Engineer: The target is a tetratricopeptide repeat protein from Alphaproteobacteria: MTIDEQDELPDEIFDQIADLSEDGEDLFENGDFEEAIAKWTDALALLPEPKDKWDAALWLYTALGDGYRNVGDFDKALVAFNAAYESVDGSTNPYVLYSIGATLYDLDRKDEAVVPLLKAYEMEGDEIFEEEGEVYLTFLDEKGLLDDAE

The starting design is a 67-residue minibinder: LKEIYLRFSREGLTPQQRGVLGRLYMIYQAKYDRIKKKLDDEEDEEKLEEIIRKFIEKIERLKEKAR

Folding the sequences together gives this model.
């Protein structure tokens, strides 16, 4: 058996995961964060081990991270975003990088936040920091890390 | 799908909206790729078009909820 044969989810399982994922997004958009987390946790349980090899791992772990940030559990949020980082394509995802940095900052682990936030800035510029992220951009600026690129 | 995602992602989204957009893109790209991989007839092409239309509907709804 090749690794490629092991990388495809059965259609039934994929459809269940996608449906739960979207249910969670609807709940999250409504502000029903705990219910959203429950949906995404259910979806994640359907992924075979090791979960981080599946495409869905990236979107489920980032969803859980956002859910936990919104209920104020930054420790659990960081665990989820680190799992997203370890997932396929996660370590080069600017939203994952931003989110790790933001969560570290909010945990008062600011020295650790610098590299993830700076990488996200280098990939997407100011736009990923709009609104609530302005505090993190100001933090980078105060350290002299946002040199005028002209 | 990617072009639509990139255009919308640069339209001044809140962080909450950026999270939702990114995940919806990944979900719908995965749906698209699974159908595309098996593309065999006109019915499959219609399914691909429906996936794109649904993605657009969800991101337009996201835009309307934002402020």
């Amino acid at each position: 058996m090749t690794i490629d044969e092991q990388d495809e989810l059965p259609d039934e399982i994929f459809d269940q995961i996608a449906d739960l994922s979207e249910d969670g997004e609807d709940l999250f958009e409504n502000g029903d964060f705990e219910e959203a987390i429950a949906k995404w946790t259910d979806a994640l349980a359907l992924l075979p081990e090791p979960k981080d090899k599946w495409d869905a791992a990236l979107w489920l772990y980032t969803a859980l991270g956002d859910g936990y940030r919104n209920v104020g559990d930054f420790d659990k949020a960081l665990v989820a975003f680190n799992a997203a980082y370890e997932s396929v394509d996660g370590s080069t995802n600017p939203y994952v990088l931003y989110s790790i940095g933001a969560t570290l900052y909010d945990l008062d682990r600011k020295d650790e936040a610098v590299v993830p936030l700076l990488k996200a800035y280098e990939m997407e510029g100011d736009e990923i920091f709009e609104e609530e992220g302005e505090v993190y951009l100001t933090f980078l600026d105060e350290k002299g890390l946002l040199d005028d690129a002209e | 799908l990617k072009e639509i995602y990139l255009r919308f992602s640069r339209e001044g989204l809140t962080p909450q909206q950026r999270g939702v957009l990114g995940r919806l893109y990944m979900i719908y790209q995965a749906k698209y790729d699974r159908i595309k991989k098996k593309l065999d007839d006109e019915e499959d092409e219609e399914k691909l078009e429906e996936i794109i239309r649904k993605f657009i509907e969800k991101i337009e709804r996201l835009k309307e909820k934002a402020r």

Where do they meet?

Analyst: The binder's second helix lies across an acidic target surface, including Asp11, Glu22, Glu25 and Asp66, with nonpolar patches at Phe14, Phe28 and Trp59. The target's loop from Glu130 to Glu132 lies near that helix's start. All structures and outcomes here are computed, with no experimental check.

Engineer: The first round puts Val20Ile, Met26Pro and Arg34Gln into the binder. Val20 touches target Phe28 and Glu29, Met26 touches target Leu58 and Trp59, and Arg34 engages target Leu9, Asp11 and Phe14. Which way does binding move?

Analyst: Sharply downward in the prediction, with no reliable pose. Proline may disrupt the helix, though its effect isn't isolated.

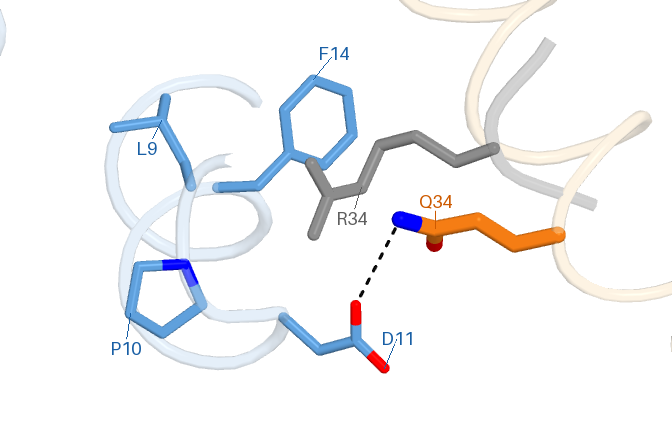
Arg34Gln near target Leu9, Asp11 and Phe14, with the old side chain gray, the new orange and target residues blue. Here and below, any dashes link polar atoms that lie close in one sampled model; some don't hold up in repeat predictions, and the text doesn't count them.

Engineer: Next, Arg23Phe and Leu62Ile. Arg23 forms salt bridges with target Glu25 and Asp66 and lies against Trp59, Thr62 and Ala63; Leu62 grazes target Glu29. Would this outcompete the incumbent, our best design so far?

Analyst: No, it is predicted to lose. Phe23 keeps some packing but cannot pair with acids, the likely cost. Ile62 still only grazes.

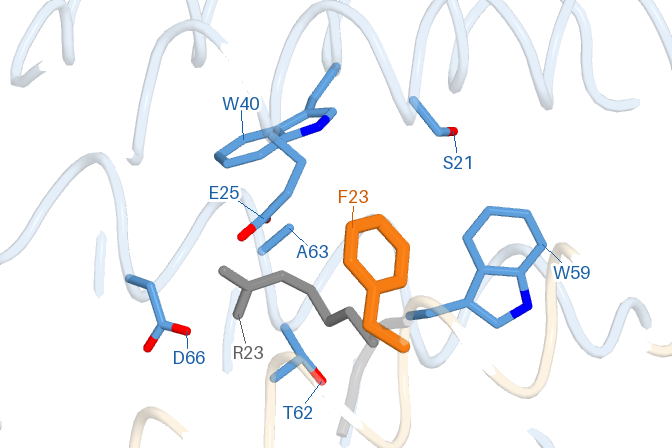
Arg23Phe among target Glu25, Trp59 and Asp66.

Engineer: Characterise Leu1Met, at a terminus with no lasting target contact.

Analyst: Improved predicted binding, so it joins the incumbent. Met1 makes no lasting contact either, and the interface doesn't explain the gain.

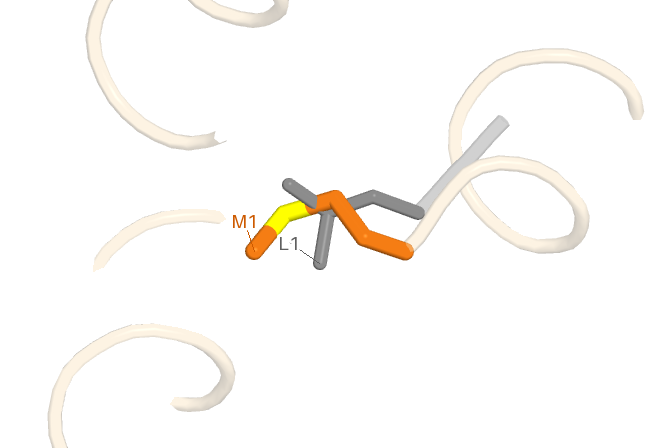
Leu1Met, with no target residue close enough to draw.

Engineer: Val20Glu and Arg34Ala replace the valine on target Phe28 and the arginine paired with target Asp11. Up or down?

Analyst: Far down, as modelled. Glu20 sits near target Glu25 and Glu29, and Ala34 loses the arginine's contacts. Repulsion and lost pairing could both contribute.

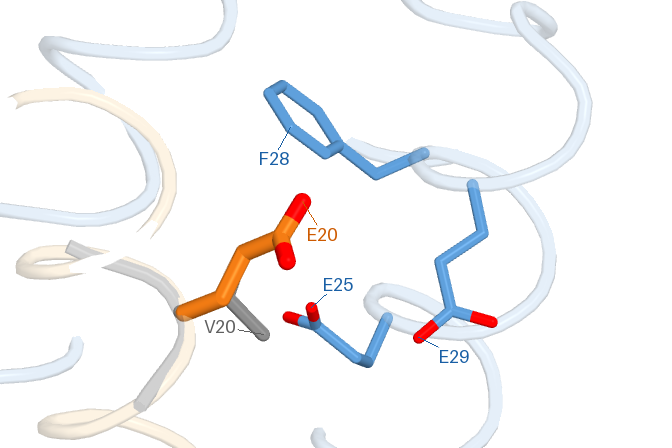
Val20Glu beside target Glu25, Phe28 and Glu29.

Engineer: Would Leu13Met with Asp44Asn beat the incumbent? Leu13 brushes target Glu127 and Glu130; Asp44 has no stable contact.

Analyst: Yes, plausibly, by the prediction, and both carry forward. Their own contacts are unchanged, but binder Pro15 and Gln16 pick up target Glu132, and binder Arg18 pairs with target Glu127. Shedding a negative charge may suit this acidic partner.

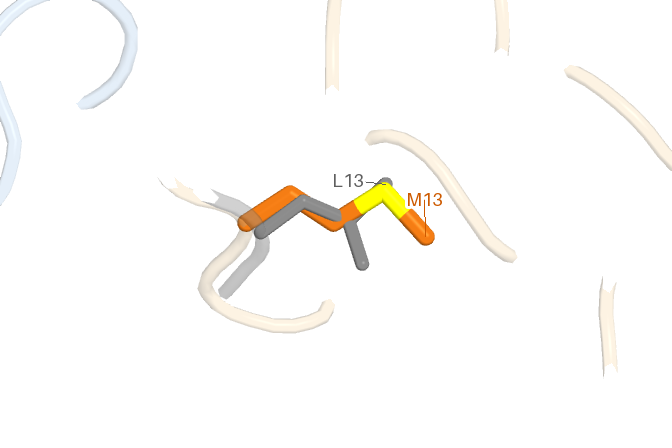
Leu13Met, with no target residue within drawing range.

Engineer: How do you describe Thr14Pro? That loop threonine rests on target Glu131.

Analyst: Essentially unchanged predicted binding, so the incumbent stays. Pro14 loses that contact while neighbouring ones rearrange, suggesting it matters little.

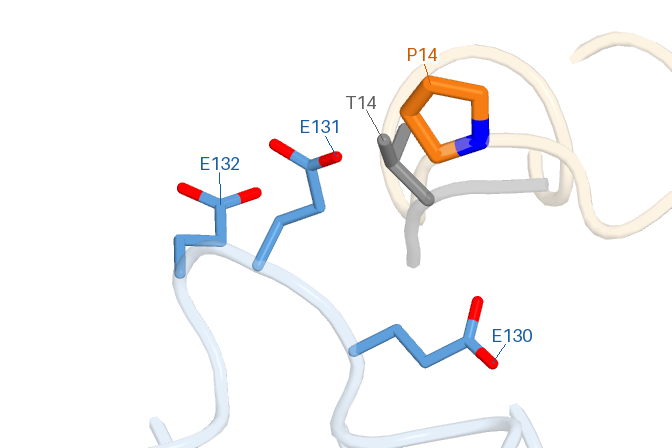
Thr14Pro near target Glu130, Glu131 and Glu132.

Engineer: Now Gly19Leu, Ile27Thr and Lys31Arg. Gly19 skims target Asp66 and Tyr95, Ile27 fits against target Ser21, Glu22 and Trp59, and Lys31 touches target Phe14 and pairs with Glu22. Where does binding go?

Analyst: Steeply down in the prediction. Leu19 meets target Tyr95 and Arg31 adds a salt bridge to target Asp19, but Thr27 keeps only Trp59. Lost packing at 27 or crowding at 19 may outweigh the additions.

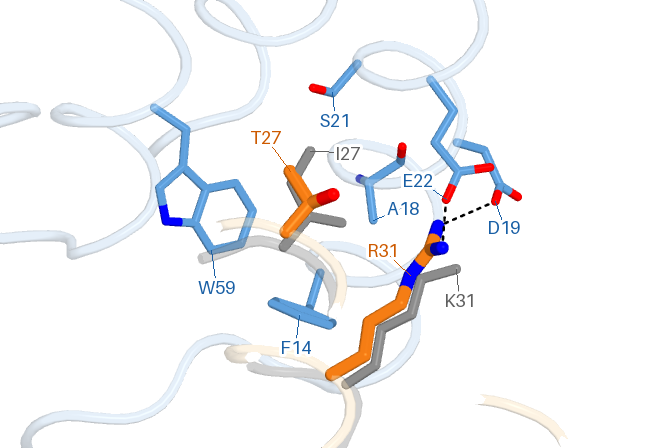
Lys31Arg and Ile27Thr near target Phe14, Asp19, Glu22 and Trp59.

Engineer: Could Thr14Lys, Arg23Ile and Lys31Arg together displace the incumbent? The old residues engage target Glu131, the Glu25 and Asp66 pocket, and Glu22, respectively.

Analyst: No, they are predicted to lose heavily, with no dependable pose. Removing the charge at 23 is one suspect.

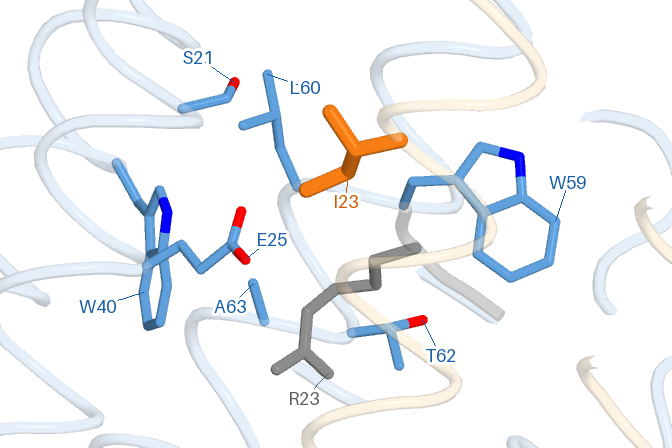
Arg23Ile near target Glu25, Trp59 and Thr62.

Engineer: Characterise Lys31His alone, replacing the lysine that spans target Phe14 and Glu22.

Analyst: Impaired predicted binding. His31 touches target Phe14 and Ala18, but the salt bridge disappears, probably because histidine is shorter and mostly neutral.

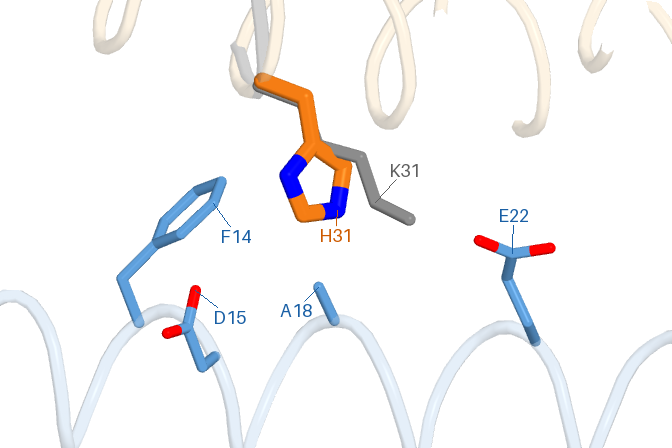
Lys31His beside target Phe14, Ala18 and Glu22.

Engineer: Which direction for Tyr28Phe? The tyrosine leans on target Glu22 and hydrogen-bonds to it.

Analyst: Predicted binding stays flat, and the incumbent remains. The ring still packs there, so the hydroxyl looks dispensable.

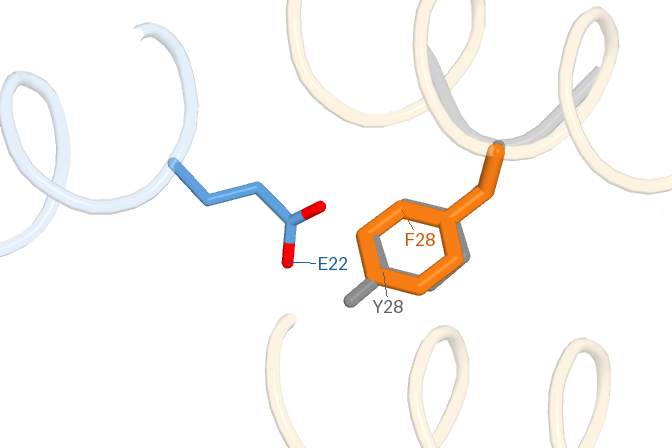
Tyr28Phe against target Glu22.

Engineer: Would Arg18Val, Tyr28Ala and Arg34Gln win out? Arg18 engages target Glu127 and Ile128, Tyr28 target Glu22, and Arg34 target Leu9, Asp11 and Phe14.

Analyst: No, the variant is expected to lose. Val18 and Ala28 fall out of contact. Gln34 keeps target Phe14 and hydrogen-bonds to Asp11 and Asp15, perhaps a poor exchange for a salt bridge.

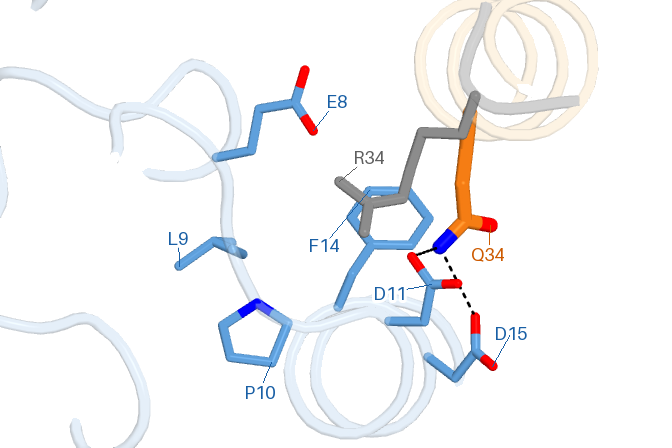
Arg34Gln near target Asp11, Phe14 and Asp15.

Engineer: What is the outcome of Gly12Arg, Tyr28Phe and Glu46Lys? Gly12 just reaches target Glu130, Tyr28 bonds to target Glu22, and Glu46 has no regular partner.

Analyst: Improved predicted binding; all three enter the incumbent. Arg12 forms salt bridges with target Glu130 and Glu131, and binder Met13's backbone bonds to Glu130. Phe28, neutral alone, keeps its packing, while Lys46 stays off the target. Arg12 is the likeliest contributor, though overall charge may help.

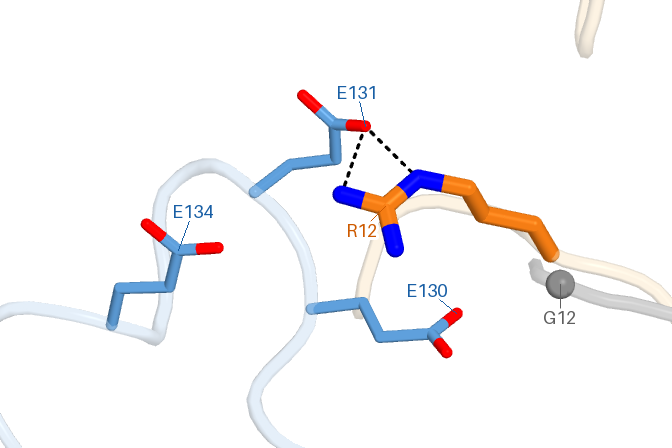
Gly12Arg beside target Glu130, Glu131 and Glu134.

Engineer: Take Ser9Arg, Pro15Asn and Arg23Tyr. Ser9 has no steady partner, Pro15 rests on target Tyr98 and Glu132, and Arg23 bridges target Glu25 and Asp66. How does binding shift?

Analyst: Strongly downward, as computed. Arg9 pairs with target Glu124, Asn15 bonds to target Tyr98, and Tyr23 to target Trp40. These apparently cannot offset losing position 23's salt bridges and some loop contacts.

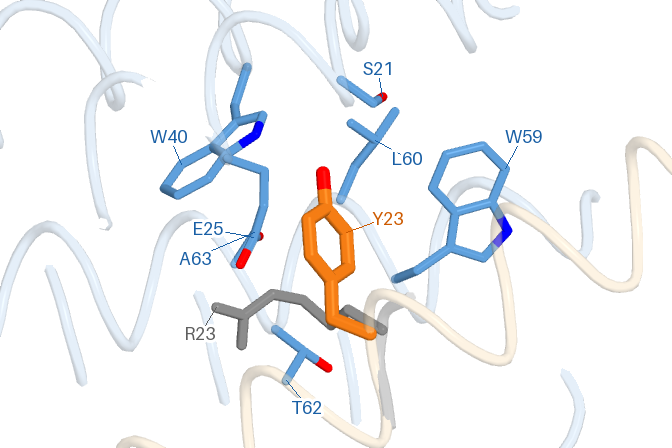
Arg23Tyr among target Glu25, Trp40 and Trp59.

Engineer: Would Thr14Pro overtake this incumbent, where Thr14 touches target Glu131 and Glu132?

Analyst: Plausibly not; they are predicted to be evenly matched, so Thr14 stays. Pro14 keeps Glu131, and the loop seems to accommodate it.

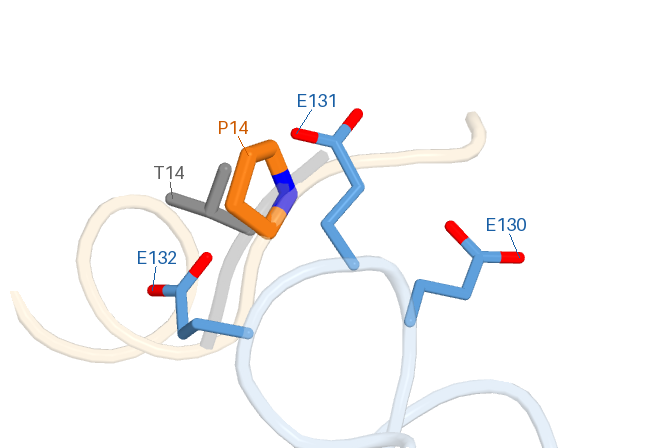
Thr14Pro beside target Glu130, Glu131 and Glu132.

Engineer: Characterise Arg12Phe, Gln16Gly and Arg23Tyr. Arg12 pairs with target Glu130 and Glu131, Gln16 contacts target Phe28 and Asn70, and Arg23 holds target Glu25 and Asp66.

Analyst: Severely impaired predicted binding, without a credible pose. Both arginines lose their charge and glycine may loosen the helix, so blame cannot be assigned.

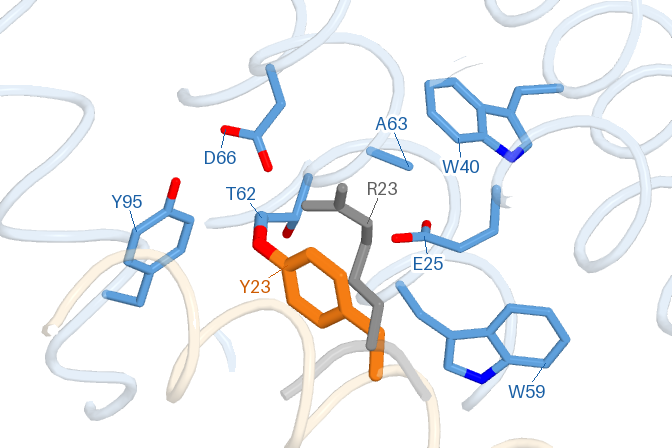
Arg23Tyr near target Glu25, Trp59 and Asp66.

Engineer: Which way with Arg23Ala, Lys31Asp and Leu62Met? Arg23 pairs with target Glu25 and Asp66, Lys31 with target Glu22, and Leu62 brushes target Glu29.

Analyst: Far downward in the prediction, and no pose is trustworthy. Alanine would vacate the pocket, and aspartate would probably repel target Glu22.

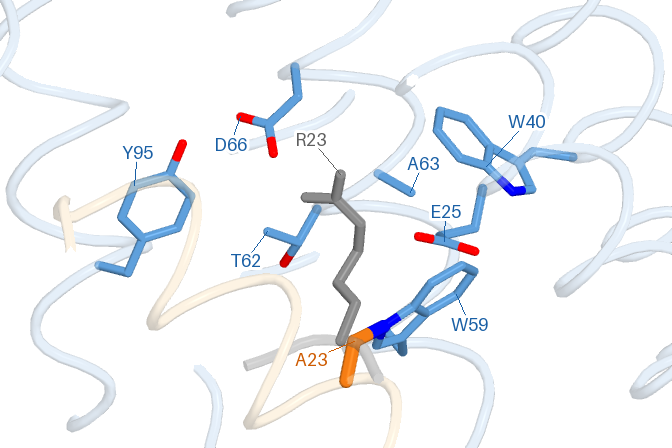
Arg23Ala near target Glu25, Trp59 and Asp66.

Engineer: Would Lys2Glu with Thr14Pro outcompete the incumbent? Lys2 has no lasting contact; Thr14 touches target Glu131 and Glu132.

Analyst: They look level in the prediction, so neither substitution is kept. Pro14 retains Glu131, and Glu2 stays off the interface, perhaps why its charge is tolerated.

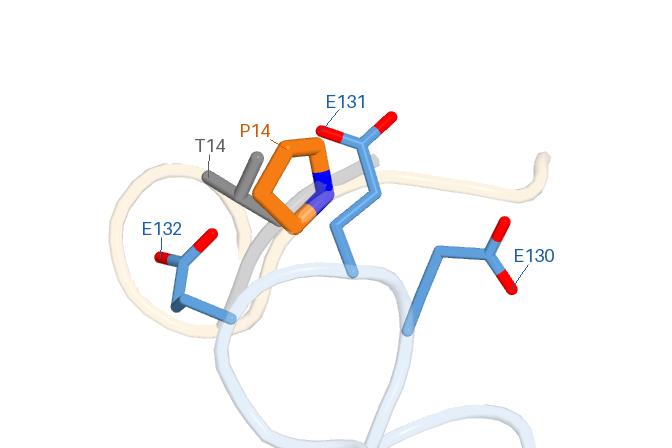
Thr14Pro by target Glu130, Glu131 and Glu132.

Engineer: Which design comes out best?

Analyst: The one carrying Leu1Met, Gly12Arg, Leu13Met, Tyr28Phe, Asp44Asn and Glu46Lys. It is predicted to bind far better than the start, with a confidently modelled interface: MKEIYLRFSRERMTPQQRGVLGRLYMIFQAKYDRIKKKLDDEENEKKLEEIIRKFIEKIERLKEKAR

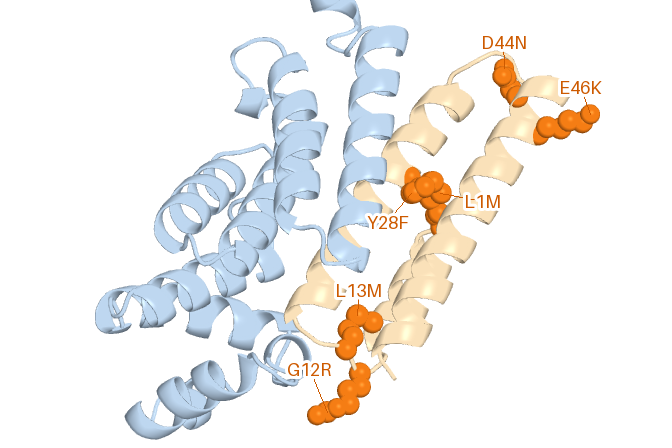
The final complex, target pale blue and binder pale orange, with side chains that differ from the start as orange spheres.

Engineer: What does this target want from a binder?

Analyst: The predictions favor long, positive side chains facing its acids: binder Arg23 at target Glu25 and Asp66, Lys31 at Glu22, Arg34 at Glu8 and Asp11, and Arg12 and Arg18 around Glu130. Every variant replacing Arg23, Lys31 or Arg34 fares worse, though only Lys31 is changed alone.

Between those charges, they favor keeping nonpolar packing: binder Met26, Ile27 and Ala30 on target Trp59, and binder Val20 on target Phe28. Binder position 28 accepts either tyrosine or phenylalanine, and position 14 threonine or proline. The modelled losses caution against acids facing acids, proline in the middle of the binding helix, and trading salt bridges for neutral contacts.